# Nanobody variants against a PadR family transcriptional regulator from Cytophagia

Target sequence: MEKEHLGELEELILLLVVMLKEEAYGFAIRKALKDQANRTVTIGAVHGTVNRLEKKGFVESDMSDATEVRGGRRKRIFTVTASGKKALQKSQELKVSLWTQIPEFSLGNQ

Starting nanobody, numbered sequentially along the chain: EVQLVESGGGVVQPGGSLRLSCAASGFTTDDIVGYWYRQAAGIERELIARIGSNGRTDYVDSVKGRFTISRDNSENTMYLQMNSLRAEDTGLYYCAAYNIEVYSDEVPLYWGQGTLVTVSS

Predicted starting complex, target first:
């Protein structure tokens, strides 16, 4: 079984983590889901999804800079792993492959 | 209450080895990201090794190939195996960790008290 099967929300969040670079934290992802993908989800759903992606090895989280003056609490920042990028690439390649096999008349609106 | 306790520090000759332990208690899951930091006198604390909840490890260049971070979830303990020790490795070594099963952007990062490693010729 391929472990890198991505759900729709997982795929969207992986894409947004790549897009957000060093600013990929939960609230930024949630905002981007609304602004860029027209998806309204709770912050809990965002964190639940990135936690699953991290357990699958598709993202990693790190704490903000070790030189932070405030001990005890740090911002959790996400990055996409090589495995996560590969999973995205496979998902995109599959969709492109299927899309190009659809006869143009089947997608017409007239 | 989450607590981290380091042990295994001591005095060792250059080229020697030490294994540091970081015993954890109070975490409710095994889904932990762990770190080792070190602090030499007069210098800011620096991250040297990281182990993700999926077991993937990362190191700074100065320790790569000499230090190995690992974790034993059955013992709730993280380790730092230090080989080929050098004088510049002398310092206080701290473990740190957080649980990935959090639902907030600001999460507690827990720290140990530190264990001293002295590499003396």
């Amino acid at each position: 079984m391929e472990k890198e099967h991505l759900g729709e929300l997982e795929e969207l969040i992986l894409l947004l983590v790549v897009m957000l670079k060093e600013e990929a934290y939960g609230f930024a992802i949630r905002k981007a889901l609304k602004d860029q993908a027209n998806r309204t989800v709770t912050i809990g759903a965002v964190h639940g999804t990135v936690n699953r992606l991290e357990k699958k090895g598709f993202v990693e989280s790190d704490m903000s800079d070790a030189t932070e003056v405030r001990g005890g609490r740090r911002k959790r920042i996400f990055t996409v792993t090589a495995s996560g990028k590969k999973a995205l690439q496979k998902s995109q390649e599959l969709k492109v492959s299927l899309w190009t096999q659809i006869p143009e008349f089947s997608l017409g609106n007239q | 209450e989450v607590q981290l306790v380091e042990s295994g520090g001591g005095v060792v000759q250059p080229g020697g080895s030490l294994r540091l332990s970081c015993a954890a208690s109070g975490f409710t899951t095994d889904d932990i990201v762990g770190y080792w930091y070190r602090q030499a006198a007069g210098i800011e604390r620096e991250l040297i090794a990281r182990i993700g909840s999926n077991g993937r490890t990362d190191y700074v260049d100065s320790v790569k190939g000499r230090f190995t971070i690992s974790r034993d979830n059955s013992e709730n303990t993280m380790y730092l195996q230090m080989n080929s020790l050098r004088a510049e490795d002398t310092g206080l070594y701290y473990c740190a960790a957080y649980n990935i099963e959090v639902y907030s952007d600001e999460v507690p990062l827990y720290w140990g008290q530190g264990t001293l490693v002295t590499v003396s010729s």

The structures and binding effects described here may be plausible, but all are computed and none is measured.

## Charged contacts across the CDR loops

The first candidate changes the binder's aspartate 31 to arginine, and predicted binding is reduced relative to the starting design, which serves as the template. In CDR1, Asp31 lies against target Lys55 and forms a salt bridge with it. The variant has no reliable modelled pose, but facing a lysine with another positive charge probably turns attraction into repulsion.

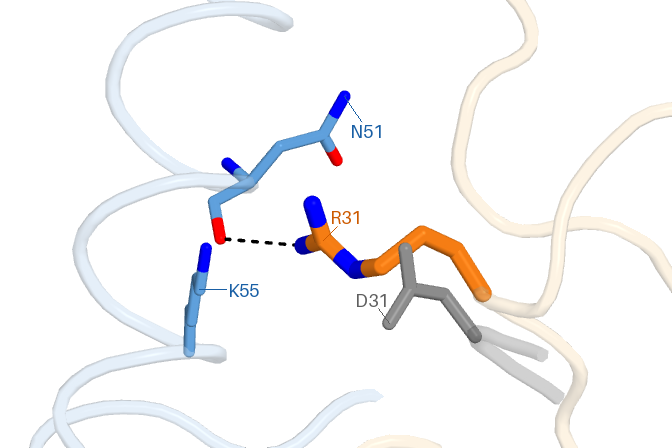
Aspartate 31 to arginine near target Asn51 and Lys55, with the old side chain gray, the new one orange and target residues blue. Only one of the repeated predictions is pictured each time, with dashes for its possible hydrogen bonds; the description keeps to bonds found in a majority of the models.

Changing aspartate 105 to methionine in CDR3 underperforms in silico. Asp105 rests against target Tyr25 and Gly26, hydrogen bonds to His47 and the backbone of Gly26 and Phe27, and pairs its own backbone with that of Arg76. Methionine cannot be placed with confidence, but it presumably lacks the carboxylate's ability to engage backbone amides at the start of a helix.

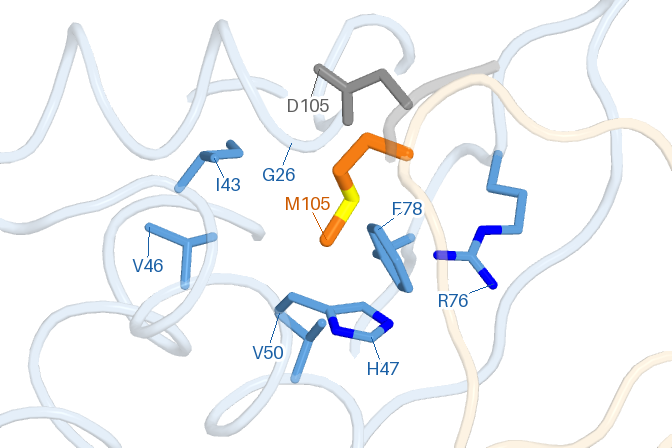
Aspartate 105 to methionine, with target Gly26, Ile43, His47 and Arg76.

In CDR2, arginine 50 to threonine reduces predicted binding. Arg50 forms salt bridges with target Glu60 and Asp62 and a hydrogen bond to the backbone of Ser61. The new arrangement is uncertain, though a short, neutral side chain is unlikely to span this acidic strand.

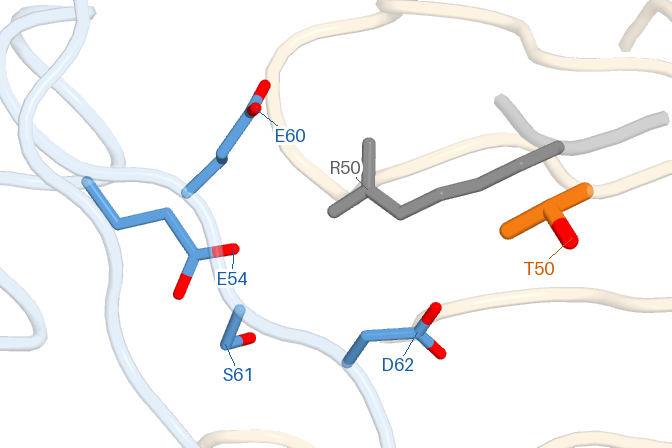
Arginine 50 to threonine beside target Glu60, Ser61 and Asp62.

With aspartate 105 to leucine, predicted binding is reduced. No dependable structure emerges. Leucine branches much as aspartate does but has no side-chain hydrogen bonds to offer target Gly26, Phe27 and His47, which suggests that shape alone is insufficient here.

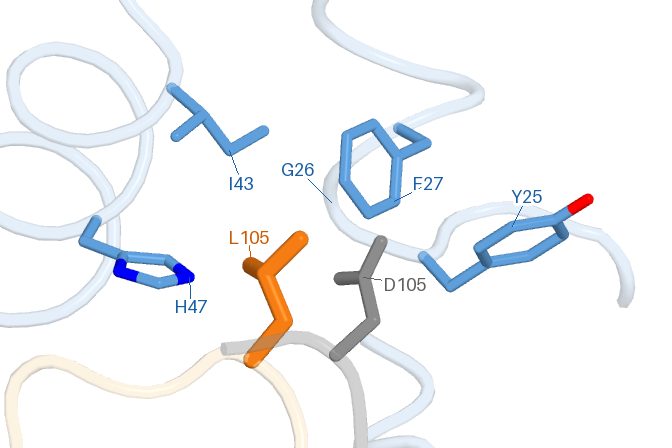
Aspartate 105 to leucine near target Tyr25, Gly26, Phe27 and His47.

The replacement of arginine 50 to histidine underperforms the template in silico. Its contacts are unresolved. Histidine can donate a hydrogen bond, but it is shorter than arginine and mostly uncharged, so it probably cannot reproduce the salt bridges to target Glu60 and Asp62.

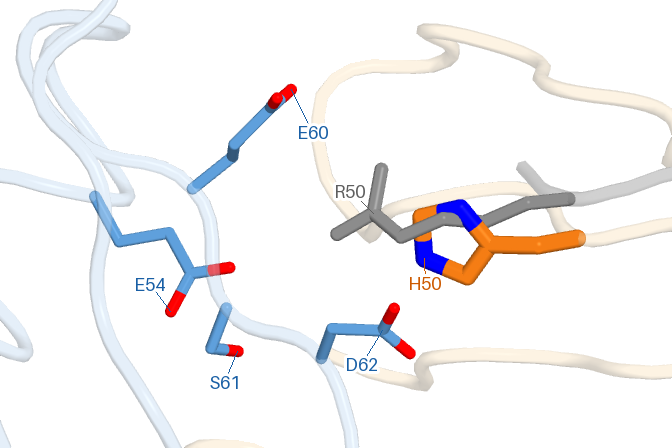
Arginine 50 to histidine beside target Glu60, Ser61 and Asp62.

One candidate combines asparagine 54 to methionine, isoleucine 100 to aspartate and glutamate 106 to aspartate, and its predicted binding is reduced. In the template, binder Asn54 only grazes the target, and Glu106 hydrogen bonds through its backbone to target Arg73. Ile100 sits against target Glu54 and Lys55, while its backbone bonds to Asn51 and Arg76. An acid beside Glu54 may be unfavorable, but without a trustworthy pose or separate tests, no single replacement can be blamed.

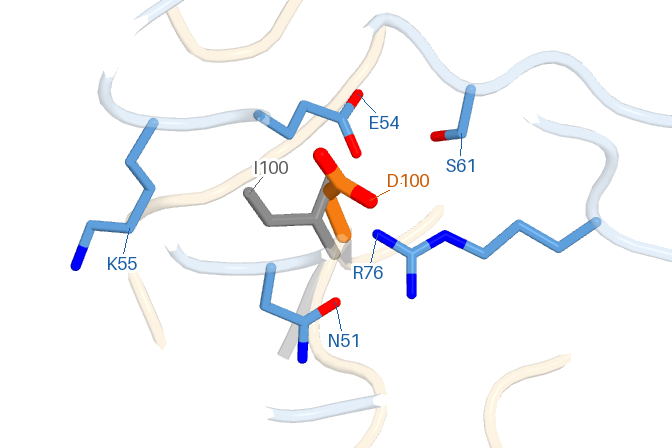
Isoleucine 100 to aspartate, laid onto the template's pose, with target Asn51, Glu54, Lys55 and Arg76.

## Around the target strand from Glu60 to Met63

Changing the binder's aspartate 58 to isoleucine leaves predicted binding essentially unchanged, and the template stays. Asp58 in CDR2 holds a negative charge near target Glu60, which isoleucine merely brushes. Any relief of repulsion may be small, or offset by the lost contact between binder Leu109 and target Met63.

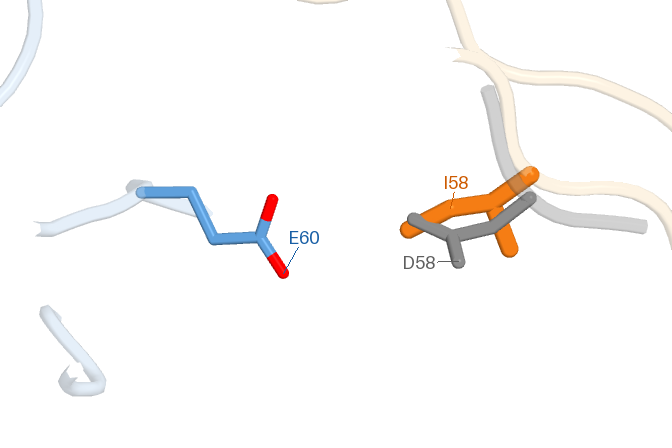
Aspartate 58 to isoleucine next to target Glu60.

Tyrosine 35 to valine in CDR1 performs about as well as the template in silico and is not kept. Tyr35 hydrogen bonds to target Asp62 and the Met63 backbone and leans on Met63, whereas valine makes no lasting contact. New contacts elsewhere may compensate: binder Pro108 meets target Arg73, and binder Gln113 bonds to target Arg70.

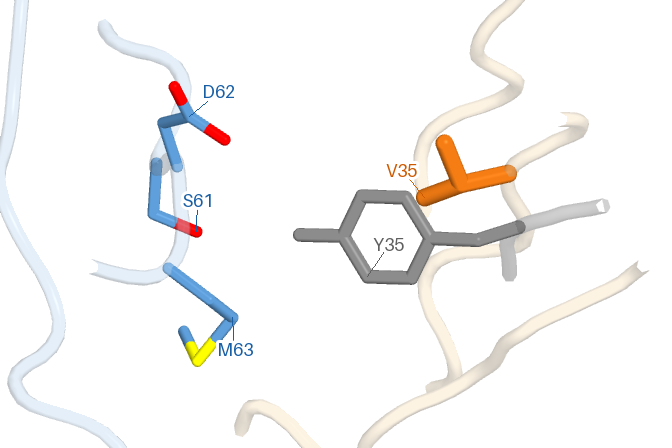
Tyrosine 35 to valine, with target Ser61, Asp62 and Met63.

Taking tyrosine 35 to glycine reduces predicted binding, and the complex cannot be modelled confidently. Because valine gives up the tyrosine's contacts at no evident cost, their loss alone is a poor explanation. Glycine may instead loosen the nanobody's own strand, which a beta-branched valine would support.

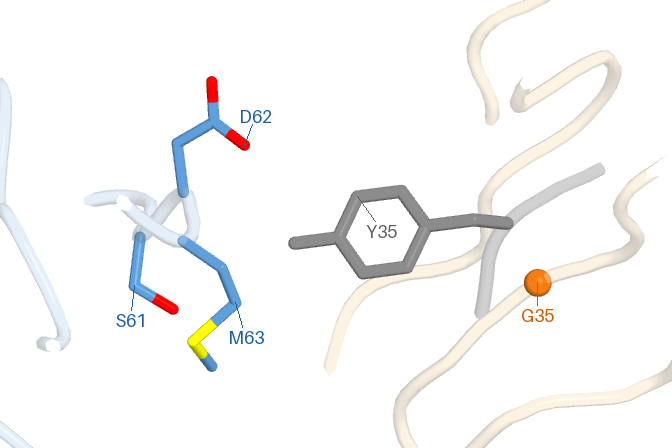
Tyrosine 35 to glycine, with target Ser61, Asp62 and Met63.

Glycine 52 to tyrosine in CDR2 outperforms the template in silico and is carried forward. Glycine has no stable contact, while the tyrosine lies against target Glu60. Binder Ser53 and Asn54 gain hydrogen bonds to target Glu54 and Glu60, respectively, and binder Glu106 now rests on target Arg73. Filling the space beside the strand appears to outweigh the hydrogen bonds lost at binder Arg50, Glu106 and Leu109.

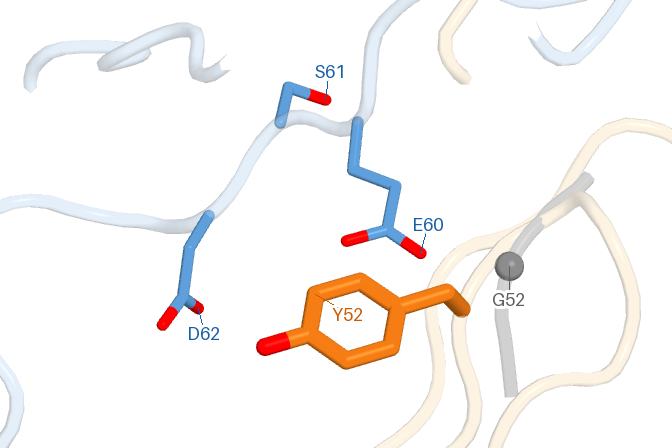
Glycine 52 to tyrosine beside target Glu60, Ser61 and Asp62.

On this template, changing the binder's asparagine 54 to alanine improves predicted binding, and the replacement is kept. The hydrogen bond to target Glu60 gives way to faint contact with target Glu54 and Gly57. Binder Ser53 trades its hydrogen bond to Glu54 for packing, and binder Asp31 stops packing against target Lys55. These contacts do not readily explain the gain, though alanine may cost less to shield from water.

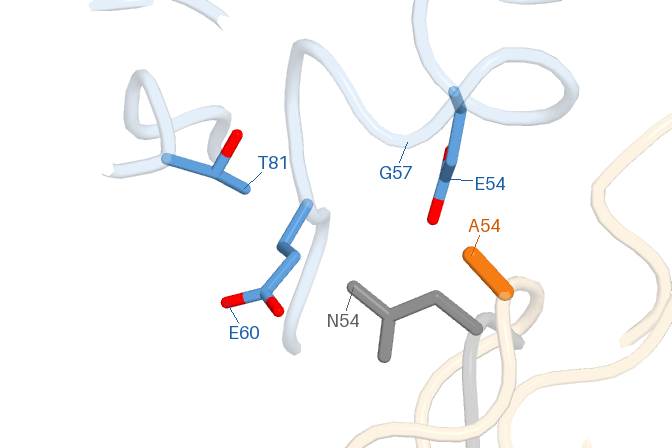
Asparagine 54 to alanine near target Glu54, Gly57 and Glu60.

## CDR3 and the neighboring loops

Together, threonine 29 to valine, serine 53 to alanine and glutamate 106 to tyrosine improve predicted binding, and all three enter the template. Binder position 29 has no steady contact before or after, and position 53 stays against target Glu54. Tyr106 has a backbone hydrogen bond to target Arg73, as glutamate does in the preceding template, and adds packing against Arg73 and Lys75. Binder Tyr35 also gains packing against target Met63. An aromatic ring suits long basic side chains, but its contribution is not isolated.

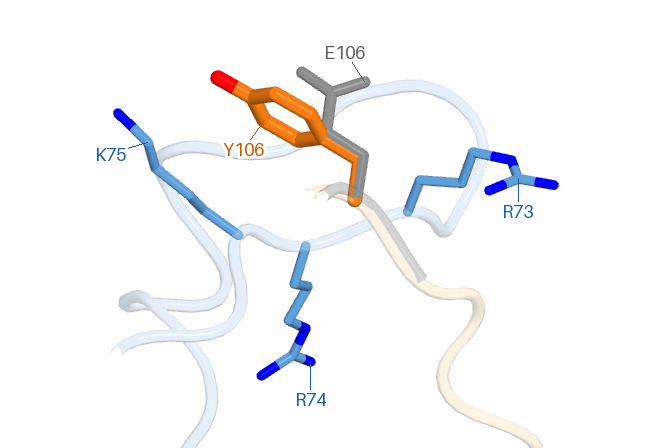
Glutamate 106 to tyrosine, with target Arg73, Arg74 and Lys75.

A candidate carrying alanine 54 to serine, glutamate 101 to arginine and valine 102 to aspartate underperforms in silico. Binder Ser54 remains peripheral, while Arg101 loses the packing and salt bridge that glutamate makes with target Lys55. Asp102 forms a salt bridge with target Arg73 but lacks valine's backbone bond to target Asn51. Binder Asp30 picks up Lys55, although binder Arg71 now brings a like charge near it. The charge reversal at 101 is a plausible cause, untested on its own.

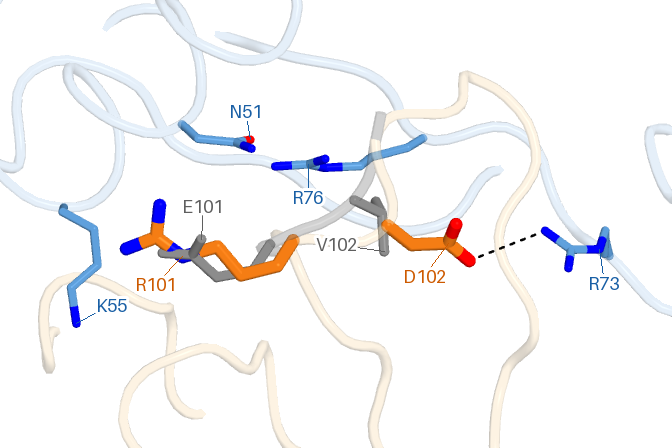
Valine 102 to aspartate and glutamate 101 to arginine, with target Asn51, Lys55, Arg73 and Arg76.

Predicted binding is reduced by changing tyrosine 52 to leucine. Both side chains rest on target Glu60, so the contacts do not explain the difference. A broad, flat ring may simply cover this surface better.

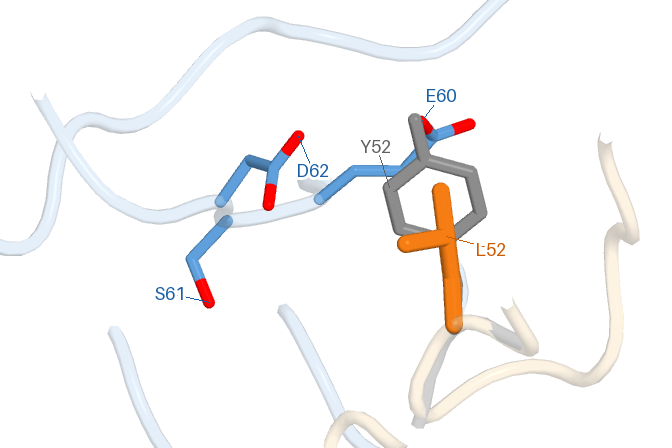
Tyrosine 52 to leucine beside target Glu60, Ser61 and Asp62.

Combining aspartate 31 to glycine, alanine 54 to valine and aspartate 105 to glycine sharply reduces predicted binding. Binder Val54 reaches target Lys55, but the salt bridge from position 31 to that lysine disappears. Gly105 keeps only the backbone pairing with target Arg76, and nearby binder Val102 and Tyr103 lose contacts with target Asn51 and Gly44. Removing both carboxylates probably contributes, though the three effects cannot be separated.

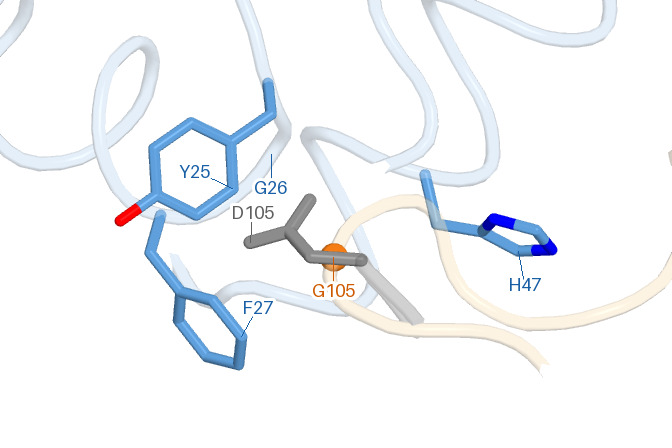
Aspartate 105 to glycine near target Tyr25, Gly26, Phe27 and His47.

On its own, aspartate 105 to isoleucine underperforms in silico. Isoleucine fits against target Tyr25, Phe27 and Lys75, and binder Tyr98 gains packing against target Asp62, but all of the aspartate's hydrogen bonds are gone. As with methionine and leucine, nonpolar bulk seems a poor exchange for them.

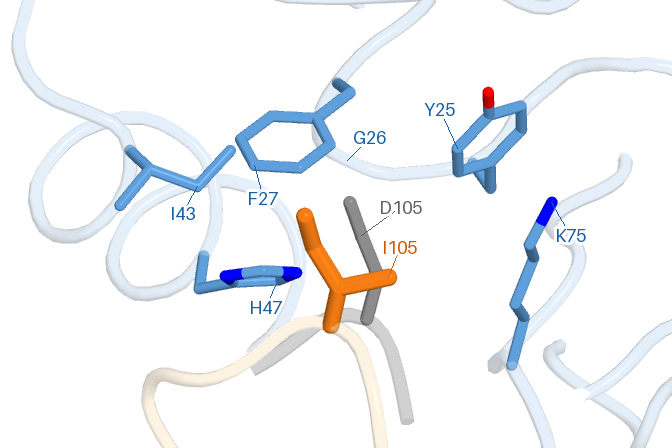
Aspartate 105 to isoleucine near target Tyr25, Phe27, His47 and Lys75.

When tyrosine 103 to arginine, serine 104 to lysine and aspartate 105 to asparagine come together, predicted binding is reduced. Tyr103 covers target Gly44, His47 and Gly48, while arginine retains the His47 packing and bonds to the Gly44 backbone. Lys104 adds a backbone bond to His47, which serine only skims, but puts positive charge near target Arg73. Asn105 preserves the bonds to the target backbone and loses the one to His47. Binder Tyr35, Glu101 and Val102 also lose contacts. Overall, the loop may become too positive for this basic surface.

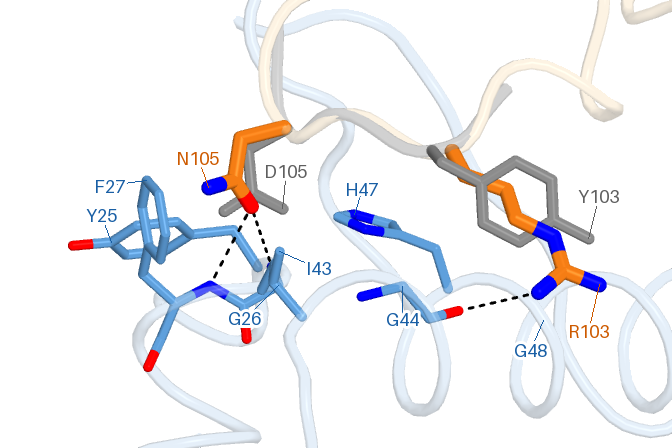
Aspartate 105 to asparagine and tyrosine 103 to arginine, with target Gly26, Phe27, Gly44 and His47.

Tyrosine 98 to asparagine underperforms by a wide margin in silico. Tyr98 hydrogen bonds to target Ser61 and the backbone of Ser61 and Asp62, and it nestles against Met63 and Arg76. The variant yields no credible pose. Asparagine is probably too short to link these two target strands as the ring and its hydroxyl do.

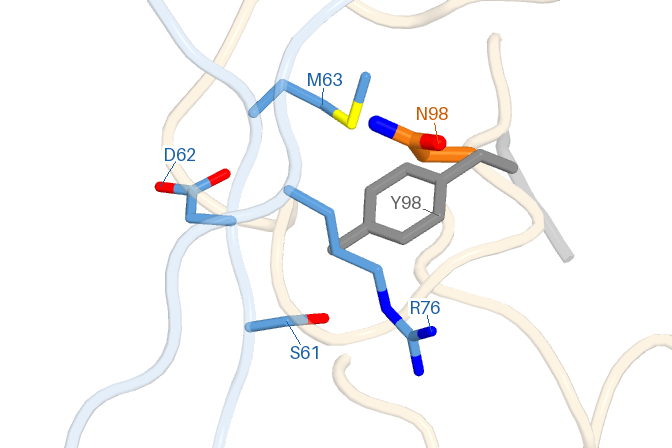
Tyrosine 98 to asparagine, laid onto the template's pose, with target Ser61, Asp62, Met63 and Arg76.

With valine 33 to tryptophan, tyrosine 103 to isoleucine and aspartate 105 to serine, predicted binding is greatly reduced. Binder Val33 lightly touches target Glu54 and Ser61, so tryptophan might crowd the interface. The other replacements remove the ring lying on the target helix and the carboxylate beside target Gly26. The modelled structure is too uncertain to show which matters most.

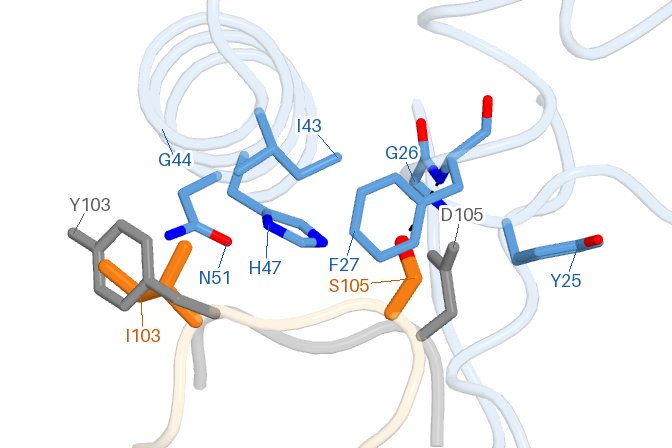
Aspartate 105 to serine and tyrosine 103 to isoleucine, with target Gly26, Phe27, Gly44 and His47.

## The whole interface

The best design carries threonine 29 to valine, glycine 52 to tyrosine, serine 53 to alanine, asparagine 54 to alanine and glutamate 106 to tyrosine. It far outperforms the starting nanobody in silico, and its interface is predicted with moderate confidence.

Final sequence: EVQLVESGGGVVQPGGSLRLSCAASGFTVDDIVGYWYRQAAGIERELIARIYAAGRTDYVDSVKGRFTISRDNSENTMYLQMNSLRAEDTGLYYCAAYNIEVYSDYVPLYWGQGTLVTVSS

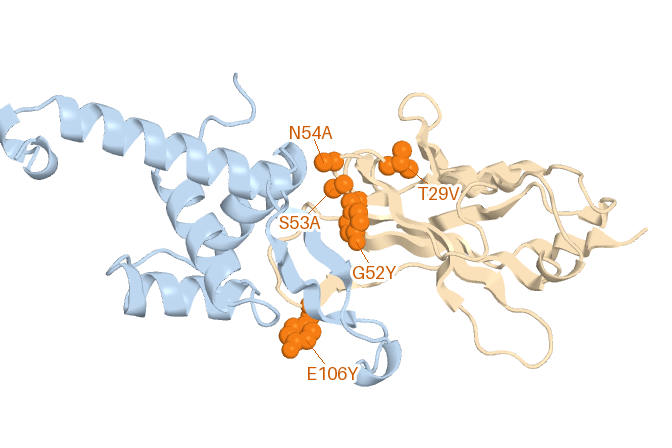
The final complex, with the target pale blue, the binder pale orange and side chains that differ from the start as orange spheres.

The predictions favor a CDR3 anchored by Tyr98, which spans target Ser61, Met63 and Arg76, and by Asp105, whose carboxylate meets target Gly26, Phe27 and His47. They also favor complementary charges, with binder Asp31 facing target Lys55 and binder Arg50 facing the acidic strand. In CDR2, an aromatic ring at 52 and a small alanine at 54 do best among the residues tried. Binder Ile100, Glu101, Tyr103 and Tyr106 look useful too, although the evidence comes only from combined replacements.

The predictions tolerate valine at binder position 35 and isoleucine at 58. They argue against nonpolar residues at 105, a short side chain at 98, loss of the charge at 50, glycine at 35 and positive charge facing target Lys55.